The target, a STAS domain-containing protein from Mitsuokella (possibly just one domain of it): MKYVFISDDTATVAVDGRYDLVRNVEVTKEIQDALGQGCRRIHIDLSKTTYIDSSVEWSWIRMYRRVGDTNFRLSGASGMVLDALRTAKFDKWIR

The starting design, a 68-residue minibinder: SESDEGLTEEERLDREDARAKRKFLRDVPQMVKNAKGKEDAARILKAARENTPMMMKDAIRDAEEAAQ

The predicted pose of the binder on its target:
Amino acid sequence: MKYVFISDDTATVAVDGRYDLVRNVEVTKEIQDALGQGCRRIHIDLSKTTYIDSSVEWSWIRMYRRVGDTNFRLSGASGMVLDALRTAKFDKWIR
Amino acid sequence: SESDEGLTEEERLDREDARAKRKFLRDVPQMVKNAKGKEDAARILKAARENTPMMMKDAIRDAEEAAQ
Repeated sequence: MKYVFISDDTATVAVDGRYDLVRNVEVTKEIQDALGQGCRRIHIDLSKTTYIDSSVEWSWIRMYRRVGDTNFRLSGASGMVLDALRTAKFDKWIR
Repeated sequence: SESDEGLTEEERLDREDARAKRKFLRDVPQMVKNAKGKEDAARILKAARENTPMMMKDAIRDAEEAAQ
């Protein structure tokens, strides 16, 4: 896996730079594989991410619904990415 | 919003998903316009199609189950 790292039943996503539509397709495939291996939690680590787009926002809603409220979290957002999270009302997932 | 008044959590999430899908589909032309050449534009269009089939995949599965 290029973007997803598995530890303790958690699939952690880390995208360096632009987390855009093209990367989101690859990330989503890797997340499906991790969930198929028995991961029950998703953590999106945005500490190195400089940009997100609406494809990523839509995908996060679906991931959240798949794993449940207490099993989905975001971390590390700053700058324009943090602003985008706040506009989308996703700051509730920063935990 | 008033449109979410009285909805269950699942119904609210269905509406949020539909809004996010519509926003994404509306954004695709702009992503293509921002592309750095024709090869980049083709890659973006391919990715947009792949990002959408999850919903079509569910519909296909439902049709297969109904045909049993």

The site is mostly helical. One stretch of the target presents Leu21, Val22, Asn24, Val25, Thr28 and Lys29. Another runs from Asp53 through Trp58 and Ile61 to Tyr64 and a cluster of arginines, Arg62, Arg65 and Arg66. The binder faces them with two helices.

Every structure and binding effect described here comes from computation, not experiment. Each mutant is compared with the parent sequence, meaning the best design so far.

The first mutant combines L13T, R43Q and A47N. The binder's Leu13 lies against the target's Tyr64 and Arg65, while Arg43 touches Val22 and Ala47 touches both Leu21 and Val22. Predicted affinity is lower. Thr13 keeps its neighbors, but Gln43 moves to the target's Val25, Asn47 retains only Leu21, and the binder's Met31 and Asn51 stop packing on Leu21. A polar amide may be a poor cover for this greasy patch.

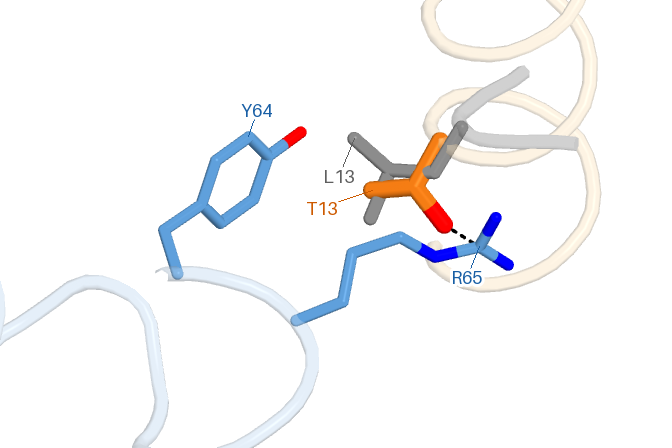
L13T beside the target's Tyr64 and Arg65, with the old side chain gray, the new one orange and target residues blue. Each close-up shows one of several predicted models, with close polar atoms joined by dashes; the discussion ignores those that don't recur across predictions.

Next come L13Y, R43A and I44L, revisiting the first two positions and adding binder Ile44, which only grazes the target's Leu21 and Val22. The mutant is a poorer predicted binder. Tyr13 trades the target's Tyr64 for Ile61, Ala43 hardly reaches Val22, and Leu44 stays marginal. Hydrogen bonding from position 13 to Arg65 disappears, as does binder Asp14's salt bridge to it, so a looser hold on that arginine may be the cost.

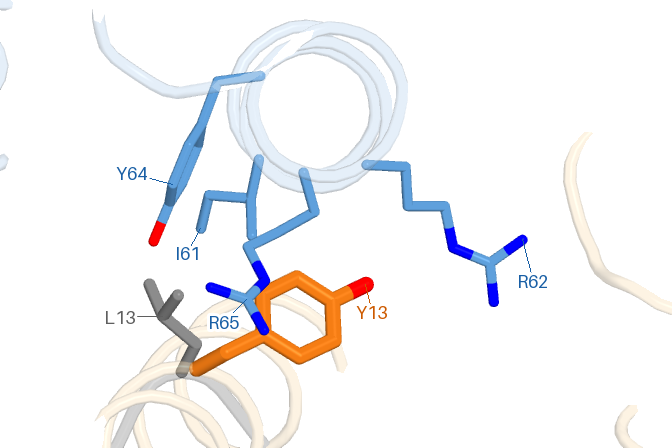
L13Y with the target's Ile61, Arg62, Tyr64 and Arg65.

K21M, M31R and D58Q alter binder Lys21, which rests on the target's Trp58, Met31, which meets Leu21 and Asp53, and Asp58, which has no regular partner. The result is far inferior by the score. No reliable binding arrangement emerges, so the new contacts are unknown. Putting a charge beside the target's Leu21 is one possible cause.

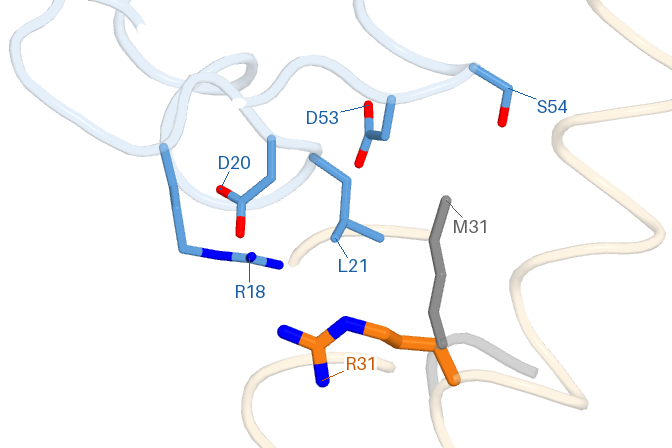
M31R near the target's Asp20, Leu21, Asp53 and Ser54.

D14E, E50M and D58S replace the binder's Asp14, salt-bridged to target Arg65, Glu50, which leans on Val25, and the unengaged Asp58. Predicted affinity is essentially unchanged, and the parent sequence stays. Glu14 only brushes Arg65, Met50 still packs against Val25, and Ser58 finds no partner. That particular salt bridge may be dispensable, unless another mutation offsets its loss.

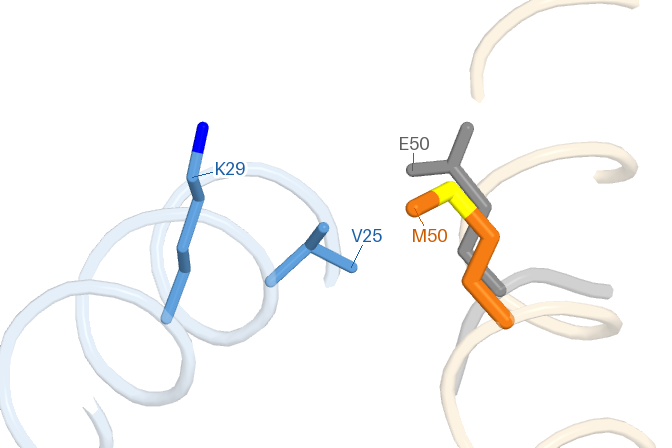
E50M alongside the target's Val25 and Lys29.

Another mutant carries K21Q, N51L and M55R. Binder Lys21 sits on the target's Trp58, Asn51 touches Leu21 and hydrogen-bonds to Asn24, and Met55 makes no consistent contact. This is a better predicted binder, and all three mutations enter the parent sequence. Gln21 stays on Trp58, Leu51 packs against the target's Val25 and Ser55, and Arg55 remains unengaged. The new nonpolar packing could contribute, as could removing lysine's charge near an arginine-rich helix.

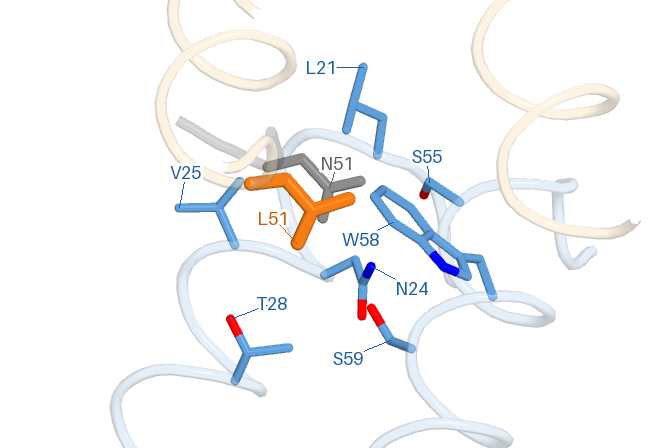
N51L among the target's Leu21, Asn24, Val25, Ser55 and Trp58.

R43Y and L51K change binder Arg43, now only skimming the target's Val22, and the leucine that meets Val25 and Ser55. Together they are expected to hurt. Tyr43 settles on Val22 and Val25, but Lys51 merely grazes the target's Trp58, and the binder shifts. Its Asp17 loses a salt bridge to Arg65, and Ala47 leaves Val22. Lysine's charge is probably awkward in the space leucine filled.

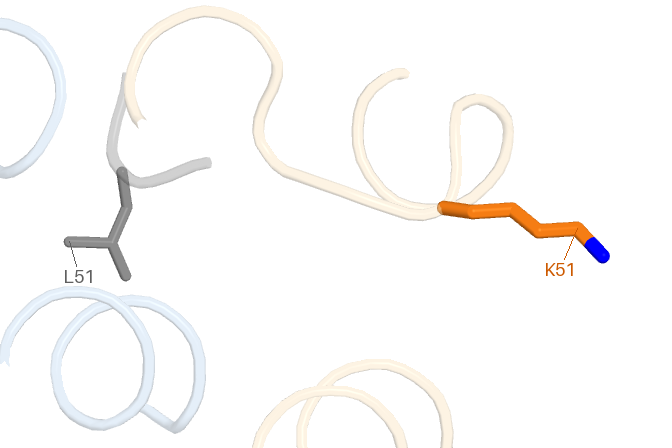
L51K, with the old binder laid onto the new pose and no target residue close enough to draw.

L13F, K23D and A47E affect binder Leu13 by the target's Tyr64 and Arg65, Lys23, which touches Ser54 and pairs with Glu57, and Ala47 over Leu21 and Val22. Predicted affinity is much lower, with no trustworthy complex to inspect. Asp23 would face a like charge in Glu57, and Glu47 would put an acid on a hydrophobic patch. Either could be damaging, as could the bulkier Phe13.

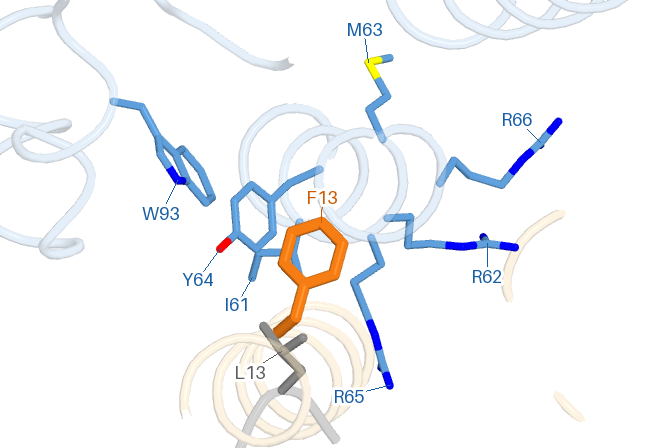
L13F, laid onto the earlier design's pose, near the target's Ile61, Tyr64, Arg65 and Trp93.

L13F appears again, with Q21H and D27I. Binder Gln21 lies on the target's Trp58, and Asp27 hydrogen-bonds to Ser54. This is a far poorer predicted binder, again without a dependable pose. The recurrence casts suspicion on Phe13 without isolating it, since isoleucine also cannot make Asp27's side-chain hydrogen bond.

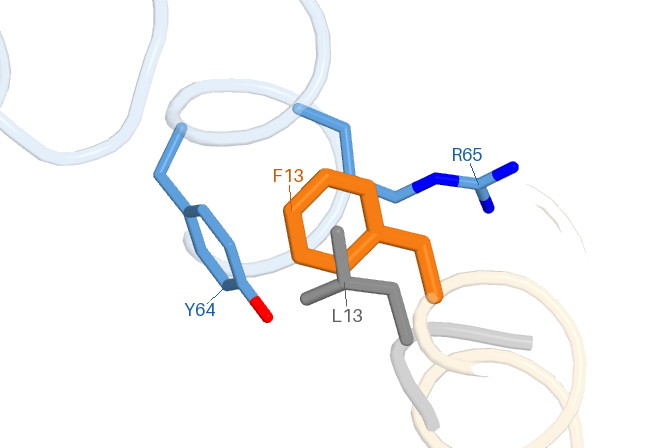
L13F next to the target's Tyr64 and Arg65.

L25F, G37S and R55M change binder residues that have no steady contact with the target, Gly37 being in a loop. The mutant is superior by the score and becomes the parent sequence. Phe25 reaches the target's Trp58, and the restored Met55 now lies against Trp58, Ser59 and Arg62, while Ser37 makes no contact. Binder Asp17 also picks up Ile61 and a salt bridge to Arg62. Enclosing the large tryptophan ring from both helices is a likely source of the gain.

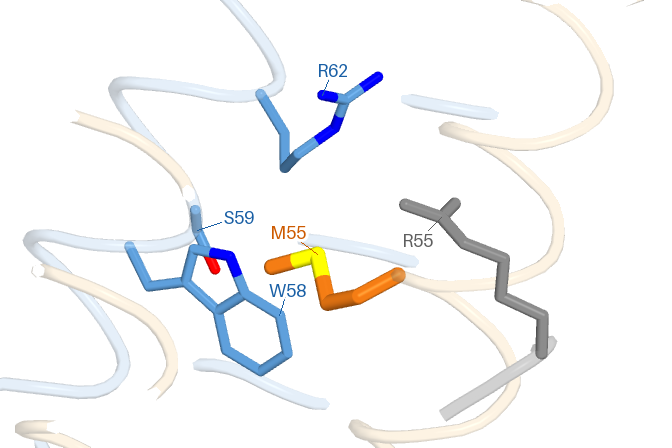
R55M by the target's Trp58, Ser59 and Arg62, with the old binder laid onto the new pose.

A18G, A20G and Q21F fall close together on the binder's first helix, where Ala20 and Gln21 touch the target's Trp58 and Ala18 has no partner. The combination is expected to hurt. Phe21 does meet Trp58, but Gly20 scarcely reaches it and Phe25 loses it. The glycines may loosen the helix, or the new ring may displace Phe25.

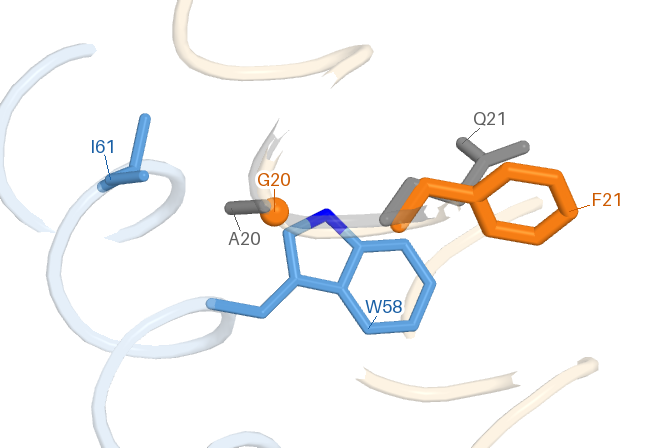
A20G and Q21F with the target's Trp58 and Ile61.

F24W and R61W enlarge binder Phe24, nestled against the target's Leu21, Ser55 and Trp58, and replace Arg61, which touches the like-charged Arg66. Predicted affinity falls sharply. Trp24 keeps the same neighbors, and Trp61 makes only glancing contact with target Arg62. Binder Phe25 comes off Trp58, and the salt bridges from Lys23 to Glu57 and from Asp58 to Arg66 break. Extra bulk may be prying the surrounding contacts apart.

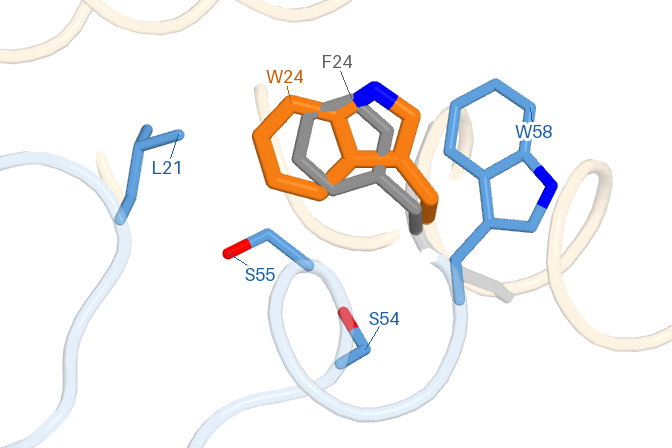
F24W amid the target's Leu21, Ser54, Ser55 and Trp58.

Q21K, M55N and D58E alter binder Gln21 on the target's Trp58, Met55 against Trp58, Ser59 and Arg62, and Asp58, which by now pairs with Arg62 and Arg66. The mutant is inferior by the score. Lys21 still touches Trp58, but Asn55 and Glu58 both disengage, and binder Asp17 loses its salt bridges to Arg62 and Arg65. Lost tryptophan packing and lost charge pairing probably both matter.

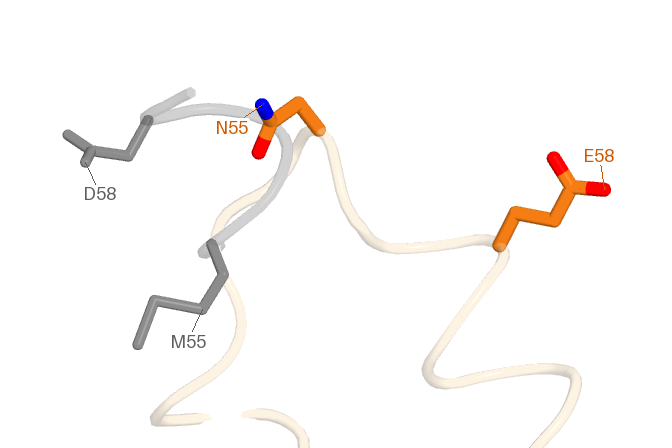
M55N and D58E, with the old binder laid onto the new pose and no target residue near enough to show.

The next set is D17L, A47I and A48L. Binder Asp17 hydrogen-bonds to the target's Trp58, touches Ile61 and pairs with Arg62 and Arg65. Ala47 covers Leu21 and Val22, and Ala48 skims Leu21. This is a much poorer predicted binder. Leu17 packs on Trp58, Ile61 and Arg62, Ile47 adds Val25, and Leu48 remains peripheral. The added hydrophobic contact apparently cannot replace aspartate's polar bonds, though the larger residues on the second helix may also disturb the fit.

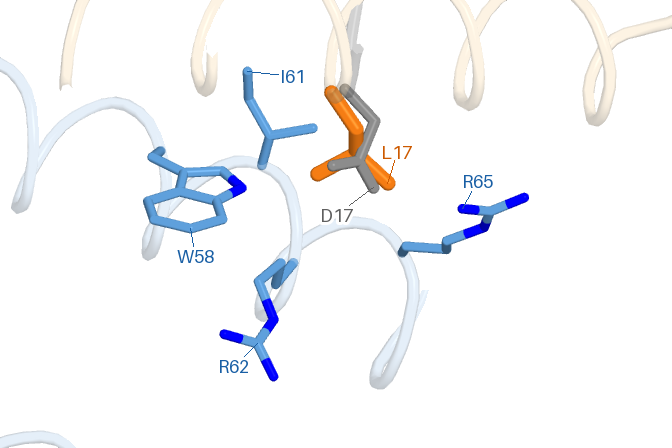
D17L facing the target's Trp58, Ile61, Arg62 and Arg65.

L51N and P53E change binder Leu51, currently against the target's Leu21 and Thr28, and Pro53, which has no lasting contact. Predicted affinity is higher, and both mutations join the parent sequence. Asn51 touches Leu21 and recovers its hydrogen bond to Asn24, while Glu53 stays clear of the target. The bond may help, but so may removing a proline from a helix, or adding negative charge opposite a basic site.

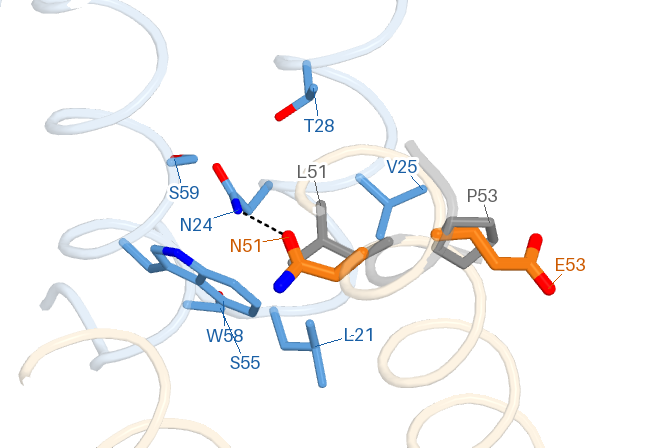
L51N with the target's Leu21, Asn24, Val25 and Thr28.

N51M and R61Y replace that binder asparagine and the arginine beside the target's Arg66. The mutant is about level by the score, so the parent sequence is kept. Met51 packs against Leu21, Asn24 and Val25, and Tyr61 lies on Arg66 without the charge repulsion. Position 51 seems able to trade a hydrogen bond for packing, although opposing effects could be canceling.

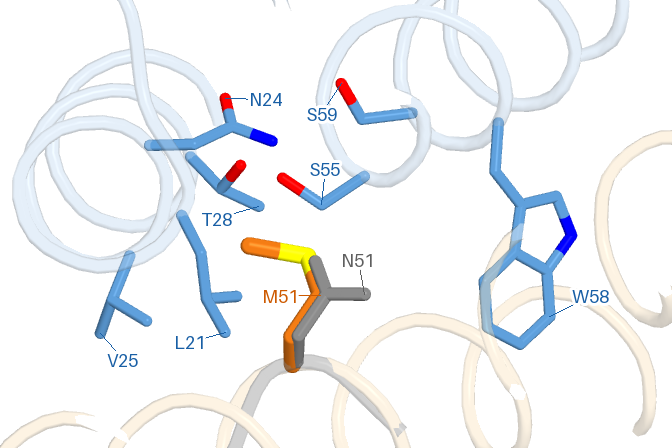
N51M surrounded by the target's Leu21, Asn24, Val25 and Thr28.

E9Q, F24L and R43H alter binder Glu9 and Arg43, on the fringes of the target's Tyr64 and Val22, and Phe24, which spans Leu21, Ser54, Ser55 and Trp58. The changes are expected to hurt. Gln9 and His43 stay marginal, while Leu24 no longer reaches Leu21. Binder Phe25 also leaves Trp58, and Glu50 loses a salt bridge to Lys29. Leucine is probably too small to fill the ring's place.

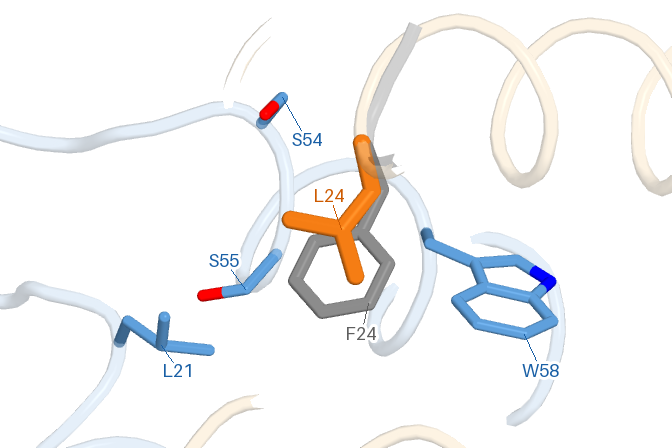
F24L among the target's Leu21, Ser54, Ser55 and Trp58.

F24V, M55T and R61Q shorten that same binder phenylalanine, the methionine on the target's Trp58, Ser59 and Arg62, and the arginine touching Arg66. Predicted affinity is far lower. Val24 misses Leu21, Thr55 loses Ser59, Gln61 hardly meets Arg66, and binder Met56 comes away from Trp58. Short, branched side chains likely leave gaps around the tryptophan and suit a helix less well.

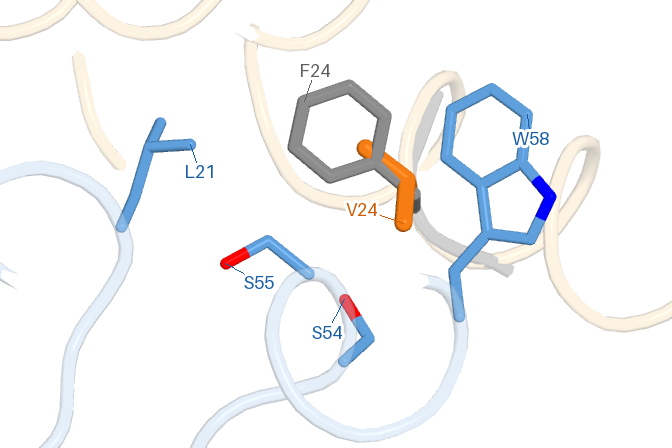
F24V opposite the target's Leu21, Ser54, Ser55 and Trp58.

The best design overall is the parent sequence reached with L51N and P53E: SESDEGLTEEERLDREDARAQRKFFRDVPQMVKNAKSKEDAARILKAARENTEMMMKDAIRDAEEAAQ

Positions 51 and 55 have returned to their original residues, leaving K21Q, L25F, G37S and P53E as the net mutations. It is a far better predicted binder than the start, with a confidently modelled interface.

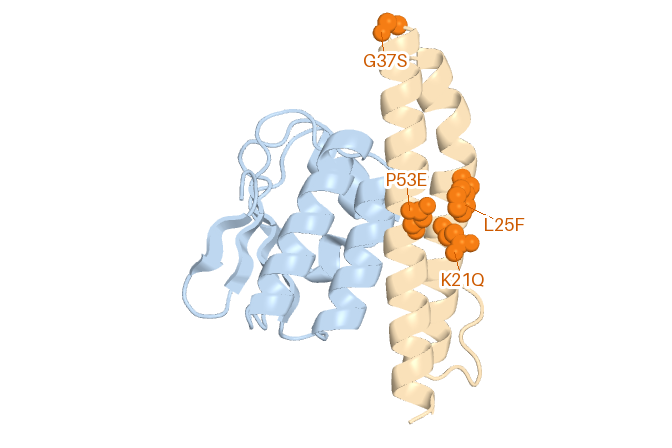
The final complex, with the target pale blue, the binder pale orange and side chains that differ from the start as orange spheres.

So what does this target want? Mutations always came in groups, so single positions are judged by inference, but the predictions favor a close wrap around the target's Trp58. The binder supplies it with Ala20, Gln21, Phe24, Phe25, Met55 and Met56. Phenylalanine looks the right size at 24, where mutants with larger or smaller residues all fare worse.

Around that core, the predictions favor complementary charge: binder Asp17 against the target's Arg62 and Arg65, Asp58 and Asp62 against Arg62 and Arg66, Glu10 against Arg65, and Lys23 against Glu57. They also favor leucine at 13, Asp27 for bonding to the target's Ser54, and nonpolar Met31 and Ala47 over Leu21. Position 51 appears to accept asparagine, leucine or methionine, and the second helix may do better without its proline at 53.

The predictions argue against aromatic rings at 13, an acid at 23, a hydrophobic replacement for Asp17, glycines in the first helix, short polar residues at 55, and charges pressed onto the target's Leu21, Val22 and Val25.